Tuning an antibody Fv against a YlmC/YmxH family sporulation protein

The starting design was an antibody Fv set against a YlmC/YmxH family sporulation protein from Paenisporosarcina, possibly a single domain of it. None of these binders was made or assayed, so all structures and outcomes are computed predictions.

Target sequence: MKFTDIQQKEFIEASDGRMLGFVNDARISKENGTIESFFLAEPKKMLELFSGNRPTIVIRLSDIKVIGKDVVIVQSRGSEQG

Starting heavy and light chains: VH: QVQLVQSGAEVKKPGASVKVSCKASGYIFTLYAAHWVRQAPGQGLEWMGNIIPSVGYTNYAEKFKNRVTMTRDTSISTAYMELSRLRSDDTAVYYCARSNDQSPLEYWGQGTLVTVSS VL: DIVMTQSPLSLPVTPGEPASISCRSSQNLLSFGDDYDLEWYLQKPGQSPQLLIYKASTRASGVPDRFSGSGSGTDFTLKISRVEAEDVGVYYCFQQFKIPHTFGQGTKVEIK

Predicted starting complex, target first:
């Protein structure tokens, strides 16, 4: 799977169904060169109109549960992983 | 017009199972989570779990995890909740609800009364 | 589990007067994007619940502006600036911060 392939998929938080947005950047480990996390963004135009200072959503690869055709399912809250 | 239409009331004996359906219309069924919430007579609301219809991923409240199964049939835009090994304190109205894109439960079904009595 | 505690549990009101309902969570509800995963629902007699407020303070579509939500962290408030007869029912706060998602006990608002 290419990085550009995952950028086309919408991230969904499974615990509540909220739409998190699309990958626009990644954090790469300096220690081993692997991807640790993705940075998500909502469509830029909406953010520019309503806020200048929204935090970027960060999703660790360990939070990804399903990679579907059009969506990526993440579980970052309230899971048994607690 | 977003609509969630649930199956009709049911009367069950202890130990049986019930499967409640929730037929969706007026939106793209696979884009939004379906949640199940119940309400015992005279009591408050209790969240049971949800399903992400595009892939079938589920989350269950710990209380129900060994007795509940949530499924969907995307070809008919319908979510299901099945509760097994019923007991009298499972008597409740069972609601389905659809999240919106920012999490809240924006649309609710009419509710399905399930009565468990000997 | 996150415990949601509402106060008061019963709220008799006079039409035209303000009303206020408190909800306290056992954990901070701060979520992505500096939003709180706290919602308010109204269940009118004989009806399904309906969404009033989400993210602690955002009114849902079609909700009159006499309803307002506020609060942060663990302490949240729903206010009705001028209660109308159609506002009777049971009000629930709800968290979607952690599974299981939990409701408060409900606050029954009724005409005095």
């Amino acid at each position: 799977m290419k990085f550009t392939d995952i950028q086309q998929k919408e991230f969904i938080e499974a615990s509540d169904g909220r739409m998190l947005g699309f990958v626009n950047d990644a954090r790469i480990s300096k220690e081993n060169g692997t991807i640790e996390s993705f940075f998500l963004a909502e469509p830029k135009k909406m953010l520019e109109l309503f806020s200048g200072n929204r935090p970027t959503i960060v999703i660790r690869l360990s939070d990804i549960k399903v990679i579907g055709k059009d969506v990526v399912i993440v579980q970052s809250r309230g899971s048994e992983q607690g | 017009q977003v609509q969630l239409v649930q199956s009709g009331a049911e009367v069950k004996k202890p130990g049986a199972s019930v499967k409640v359906s929730c037929k969706a219309s007026g939106y793209i069924f696979t884009l939004y989570a379906a949640h199940w919430v119940r309400q015992a007579p005279g009591q408050g609301l209790e969240w049971m779990g949800n399903i992400i219809p595009s892939v079938g991923y589920t989350n269950y409240a710990e209380k129900f995890k060994n007795r509940v199964t949530m499924t969907r049939d995307t070809s008919i835009s319908t979510a299901y909740m099945e509760l097994s090994r019923l007991r009298s304190d499972d008597t409740a109205v069972y609601y389905c609800a659809r999240s919106n894109d920012q999490s809240p439960l924006e649309y609710w079904g009419q509710g399905t009364l399930v009565t468990v009595s000997s | 589990d996150i415990v949601m505690t509402q106060s008061p549990l019963s709220l008799p009101v006079t039409p035209g007067e303000p009303a206020s309902i408190s909800c306290r969570s056992s954990q901070n509800l701060l979520s992505f994007g500096d939003d709180y995963d706290l919602e308010w629902y109204l269940q009118k007699p004989g009806q399904s619940p309906q969404l009033l407020i989400y993210k602690a303070s955002t009114r849902a579509s079609g909700v009159p502006d006499r309803f307002s939500g506020s609060g942060s962290g663990t302490d949240f408030t729903l206010k009705i600036s001028r209660v109308e007869a159609e506002d009777v029912g049971v009000y629930y706060c709800f968290q979607q911060f952690k599974i299981p998602h939990t409701f408060g006990q409900g606050t029954k608002v009724e005409i005095k």

Numbering runs sequentially along each chain. Binder residues are marked heavy or light, and all others belong to the target.

The Fv sat around the target loop from Ala14 to Met19. Heavy His35, heavy Asn50, heavy Asn59 and light His101 hydrogen-bonded to its backbone. On one side, heavy Ile52, Val55 and Tyr57 covered a patch including the target's Val66 and Ile73. On the other, light Asp37 formed salt bridges with Arg18 and Arg77.

The first candidate combined heavy D101R and light F97L. Heavy Asp101 had packed on Met19 and shared a backbone hydrogen bond with it, while light Phe97 had grazed Arg77. The result was a predicted gain, and this became the current lead. The arginine kept both Met19 interactions and added a salt bridge to Glu10, whereas the leucine still only grazed Arg77. Charge pairing was the likelier cause, though neither mutation was tried alone.

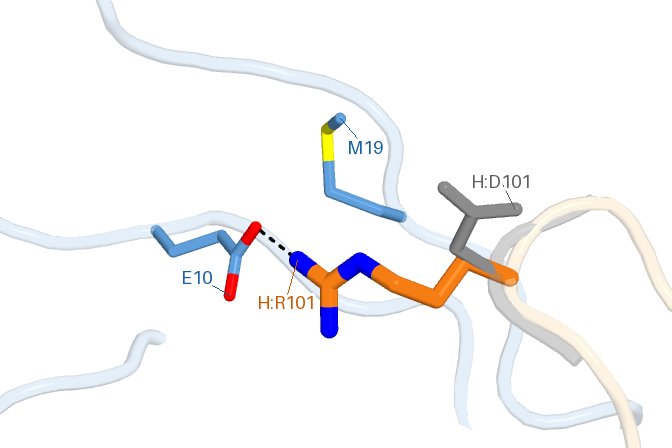
Heavy D101R beside Glu10 and Met19, with the old side chain gray, the new one orange and target residues blue. These views use one predicted model apiece and draw its polar contacts as dashes; only those that persist from model to model count as bonds in the text.

Next came heavy N59H with light Q27H, S31E and D37E. The old residues had bonded, respectively, to Ala14 and Gln75, to Glu80, to Arg77, and to both Arg18 and Arg77. A large predicted loss followed. The model found no reliable placement, leaving no contacts to explain it.

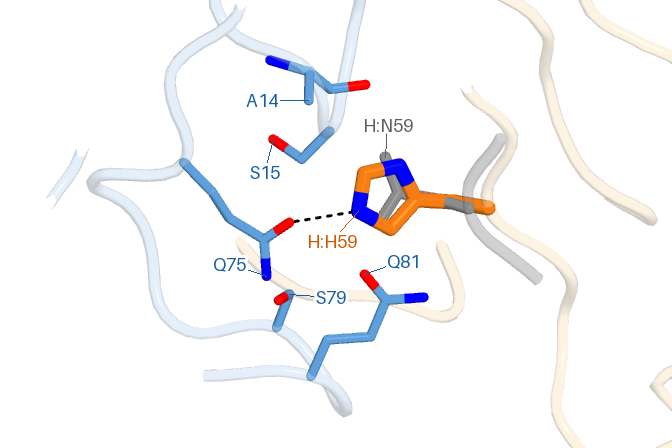
Heavy N59H with the target's Ala14, Ser15 and Gln75.

Heavy S54Y and light K98Y replaced residues that had brushed Val71 and Gly78. This candidate was a poorer predicted binder. The tyrosines packed on Val71 and Glu80, but heavy Tyr57 left Val66. Bulk at the rim may have disturbed more useful packing.

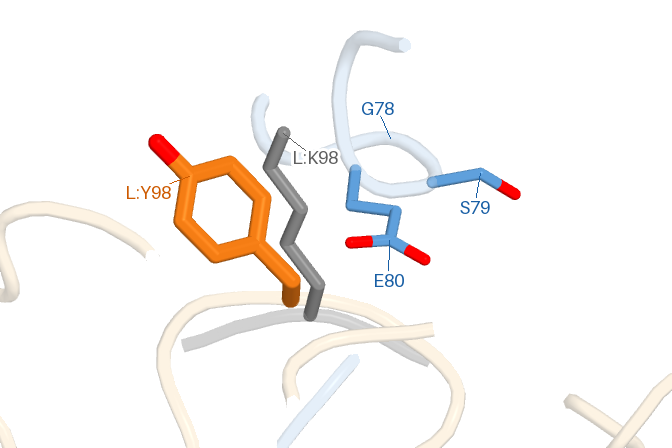
Light K98Y near the target's Gly78, Ser79 and Glu80.

Heavy S54Y was then paired with light D37E, lengthening the acid that bridged Arg18 and Arg77. By the model, the pair was less likely to bind. The glutamate kept its bridges and the tyrosine bonded to the Asp70 backbone, yet heavy Tyr57 again lost Val66, casting suspicion on the shared mutation.

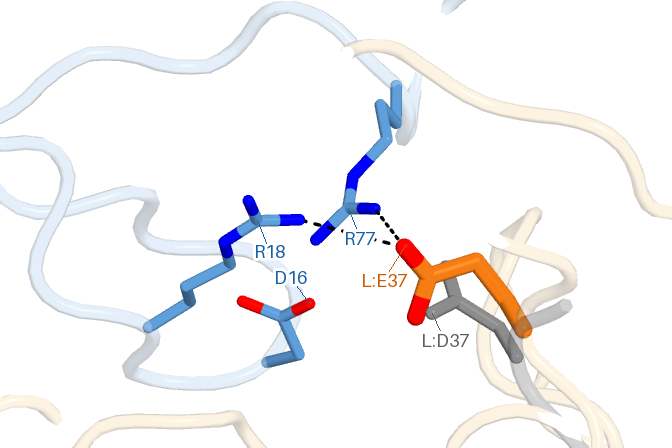
Light D37E among the target's Asp16, Arg18 and Arg77.

Another candidate carried heavy N50T, I52F and S103R with light L97F. Heavy Asn50 had bonded to the Ala14 and Ser15 backbone, heavy Ile52 had packed on Ala14, heavy Ser103 had rested on Asp16 and Arg18, and light Leu97 had skimmed Arg77. It was a far poorer predicted binder, with no trustworthy pose. Crowding of the central loop was one possible cause.

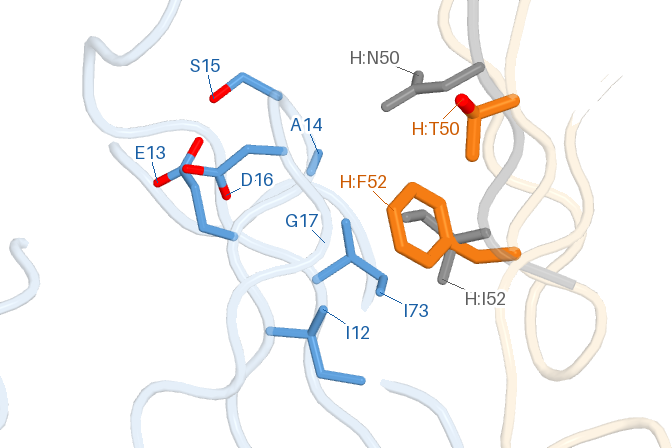
Heavy I52F and N50T along target residues Ile12 to Gly17.

Heavy Q102P and S103N altered a glutamine that brushed Arg18 and the serine against Asp16 and Arg18. The predicted loss was large. Although the asparagine bonded to Asp16, heavy Arg101 lost its backbone bond to Met19. Proline restricts backbone shape and may have bent its neighbor out of register.

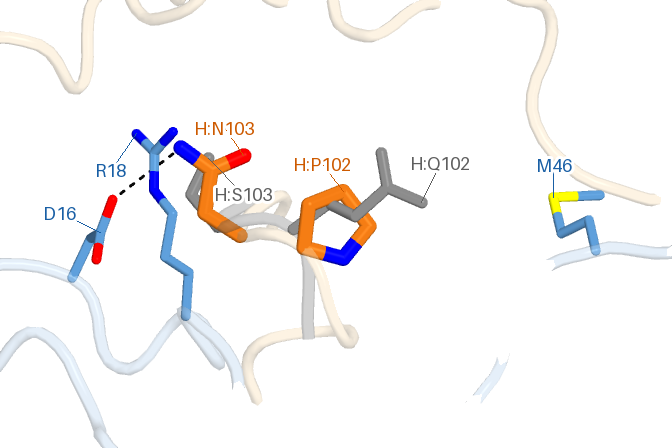
Heavy S103N and Q102P near the target's Asp16 and Arg18.

Heavy S54A, R101H and S103L came with light D34S. These positions had supplied a slight touch on Val71, the Glu10 and Met19 interactions, packing on Asp16 and Arg18, and a salt bridge to Arg54. The candidate was much less likely to bind, by the model, and its placement was uncertain. Giving up charge pairs plausibly contributed.

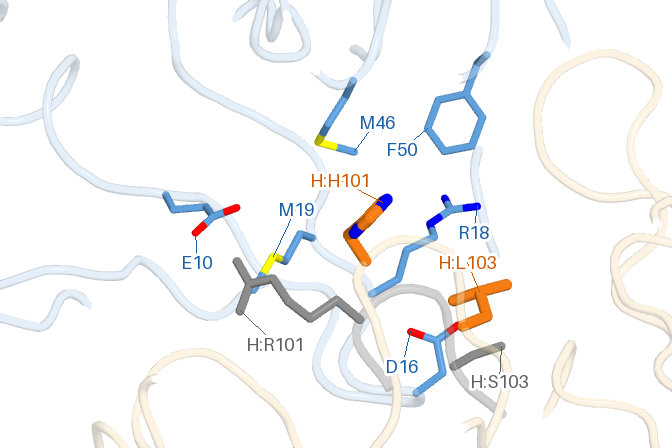
Heavy R101H and S103L with the target's Glu10, Asp16, Arg18 and Met19.

Heavy R101Y replaced the arginine holding Glu10 and Met19, while light L97F restored the original ring near Arg77. This brought a large predicted loss. The heavy-chain tyrosine packed on Met19, Leu20 and Glu42 and the phenylalanine on Arg77, but the pose shifted, breaking hydrogen bonds to Ala14, Asp16 and Gln75. New packing apparently could not repay the lost polar anchors.

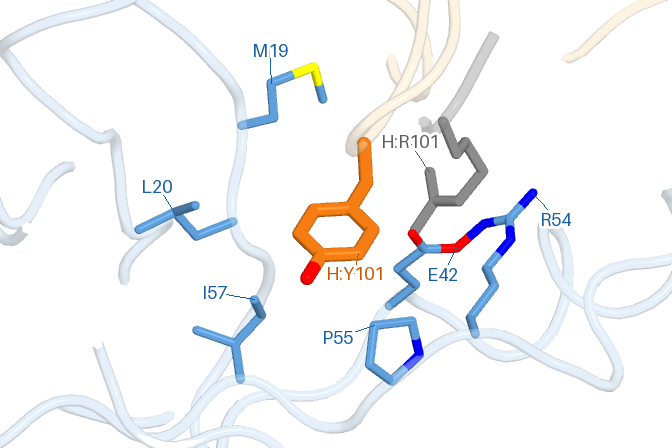
Heavy R101Y near the target's Met19, Leu20 and Glu42, with the old binder overlaid on the new pose.

Heavy Q102D and S103A, at the positions beside Arg18, were combined with light S31Y and F32S. Light Ser31 had bonded to Arg77, and light Phe32 had packed on Arg18, Leu20, Ile57 and Arg77. Predicted binding was essentially unchanged, so the current lead stayed. The tyrosine bonded to Glu13 and Ser76 and packed on Arg18, but light Ser32 made no lasting contact and heavy Asp102 sat near the like-charged Glu42. Benefits and costs may have cancelled.

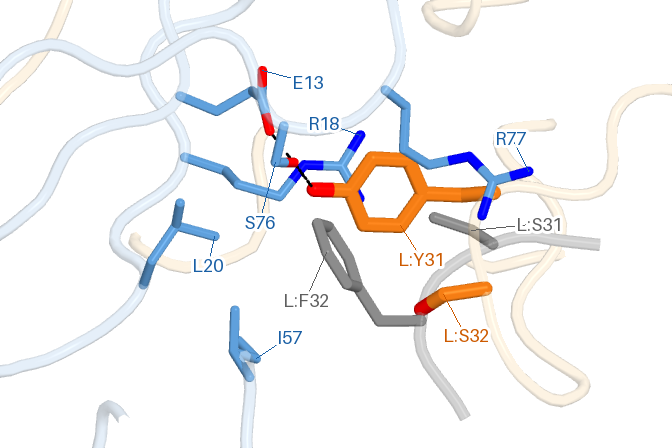
Light S31Y and F32S with the target's Glu13, Arg18, Leu20, Ile57, Ser76 and Arg77.

Light S31Y was also tried with heavy N59T, replacing the serine bonded to Arg77 and the asparagine bonded to Ala14 and Gln75. This better predicted binder became the current lead. The threonine kept the Ala14 bond and packed on Ser15. The tyrosine lay against Arg18 and Arg77, while light Phe32 traded Leu20 and Arg77 for Pro55 and Thr56. Aromatic rings pack well against arginine, which may have helped.

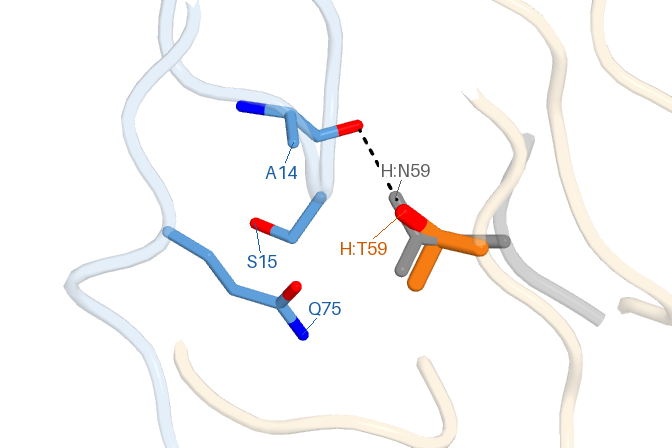
Heavy N59T beside the target's Ala14, Ser15 and Gln75.

Heavy H35Y and Y57G changed the histidine bonded to the Asp16 backbone and the tyrosine covering Ala14, Lys65, Val66 and Ile73. The model gave a large predicted loss and no dependable pose. Glycine has no side chain to cover that patch, and tyrosine may have been too big beside Asp16.

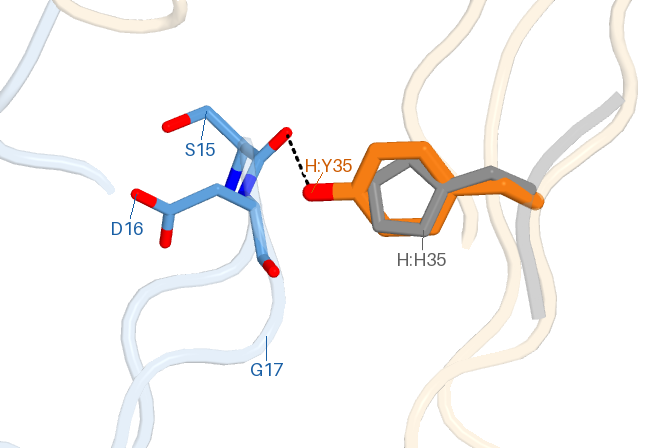
Heavy H35Y beside the target's Ser15, Asp16 and Gly17.

Heavy Y57L changed the same tyrosine, while light D37S removed the acid paired with Arg18 and Arg77. A predicted loss resulted. Leucine kept Lys65, Val66 and Ile73 but missed Ala14, and serine merely brushed Arg18. Either the reduced cover or the missing salt bridges could have been responsible.

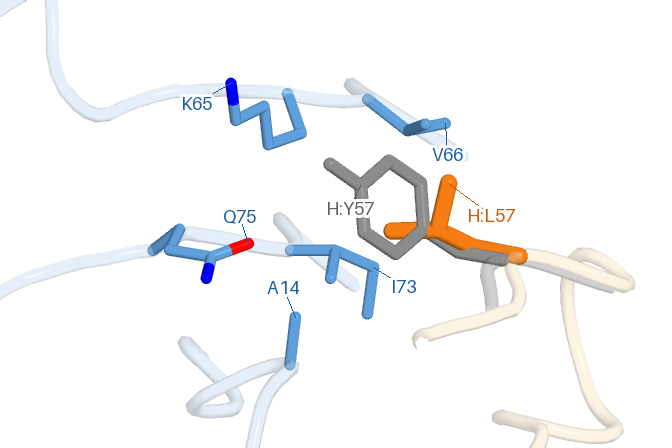
Heavy Y57L with the target's Ala14, Lys65, Val66 and Ile73.

Heavy I52E and Y57N were joined by light Y31K and G33Q. Both heavy residues had packed on Ala14 and Ile73, light Tyr31 had lain on Arg18 and Arg77, and light Gly33 had skimmed Pro55. This was a much poorer predicted binder, without a credible pose. Polar groups on a greasy patch and lysine beside arginines were both plausible liabilities.

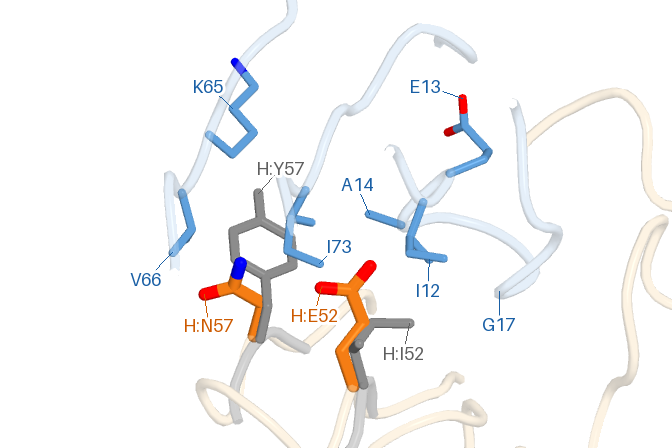
Heavy I52E and Y57N near the target's Ala14, Val66 and Ile73, with the variant overlaid on the earlier pose.

Heavy T59N and light Y31T replaced the threonine on Ala14 and Ser15 and the tyrosine on Arg18 and Arg77. The model judged this candidate less likely to bind. Asparagine recovered the Gln75 bond, but light Thr31 scarcely reached Arg18, and light Phe32 left Pro55 and Thr56. This suggested that the previous pair of mutations had helped through packing.

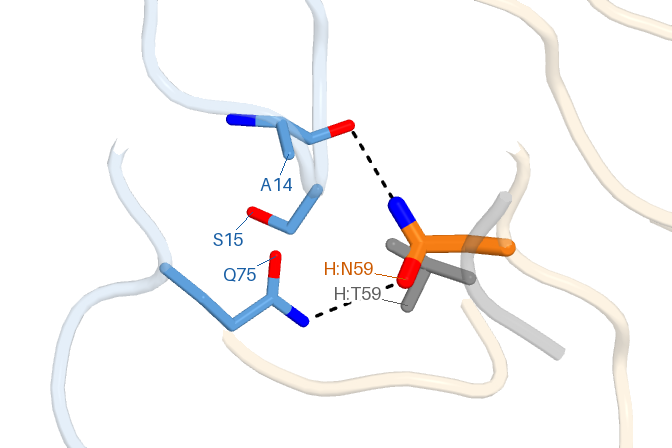
Heavy T59N beside the target's Ala14, Ser15 and Gln75.

Heavy T59Y and R101L came with light G33F and H101K. Heavy Thr59 had held Ala14 and Ser15, heavy Arg101 had held Glu10 and Met19, light Gly33 had brushed Pro55, and light His101 had bonded to the Ser15 backbone. The outcome was a large predicted loss. No convincing pose emerged, so blame could not be assigned.

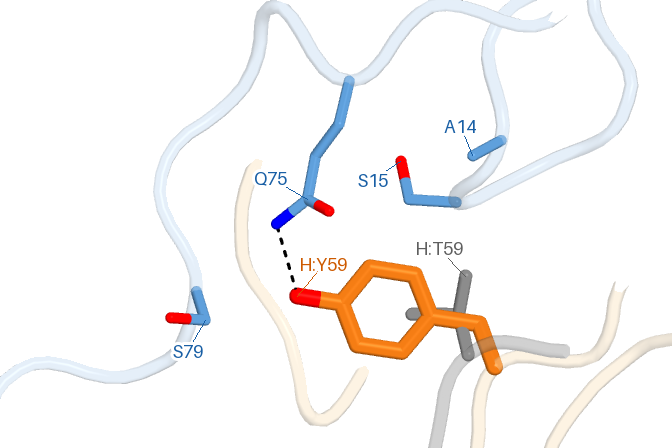
Heavy T59Y near the target's Ala14, Ser15 and Gln75.

Heavy T59M and S103G were combined with light D34E and Q96H. Heavy Thr59 had contacted Ala14 and Ser15, and heavy Ser103 had contacted Asp16 and Arg18. Light Asp34 had no steady partner, while light Gln96 had packed on Asp16 and made a backbone bond to Arg77. A predicted gain made this the current lead. Methionine packed on Ala14, Ser15 and Gln75, and histidine bonded to Asp16 and Arg18. The glycine made only slight contact and the glutamate none that lasted. Light Tyr31 left Arg77 but gained Leu20 and bonds to Glu13 and Ser76. Glycine may have made room for this network, though no mutation was isolated.

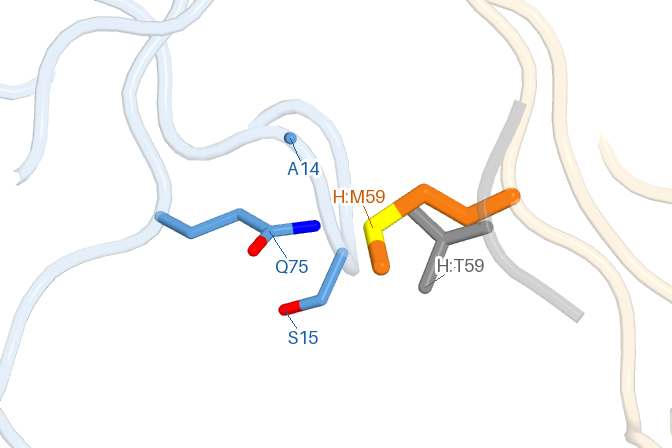
Heavy T59M against the target's Ala14, Ser15 and Gln75.

That candidate was the best overall, a far better predicted binder than the start, with a confidently modelled interface. It carried heavy N59M, D101R and S103G, and light S31Y, D34E, Q96H and F97L.

Final chains: VH: QVQLVQSGAEVKKPGASVKVSCKASGYIFTLYAAHWVRQAPGQGLEWMGNIIPSVGYTMYAEKFKNRVTMTRDTSISTAYMELSRLRSDDTAVYYCARSNRQGPLEYWGQGTLVTVSS VL: DIVMTQSPLSLPVTPGEPASISCRSSQNLLYFGEDYDLEWYLQKPGQSPQLLIYKASTRASGVPDRFSGSGSGTDFTLKISRVEAEDVGVYYCFQHLKIPHTFGQGTKVEIK

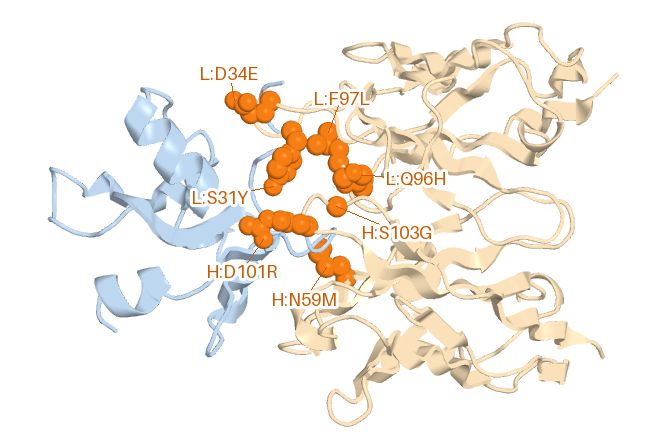
The final complex, with the target pale blue, the binder pale orange and side chains that differ from the start as orange spheres.

The predictions favored a close polar grip on the target loop from Ala14 to Met19, with heavy Asn50 and light His101 bonding to its backbone, heavy His35 against Asp16, and light His96 bonding to Asp16 and Arg18. They favored arginine at heavy 101, which finally paired with Glu10 and Glu42 while holding Met19, and aspartate at light 37 facing Arg18. Around this core they preferred tyrosine at light 31, hydrophobic or aromatic cover at heavy 52 and 57, methionine at heavy 59 and a small residue at heavy 103. Since mutations always came in groups, these preferences remained inferences. The changes to avoid, by the model, were tyrosine at heavy 54, proline at heavy 102, bulk at heavy 103, loss of the charge pairs, and stripping the cover from Val66 and Ile73.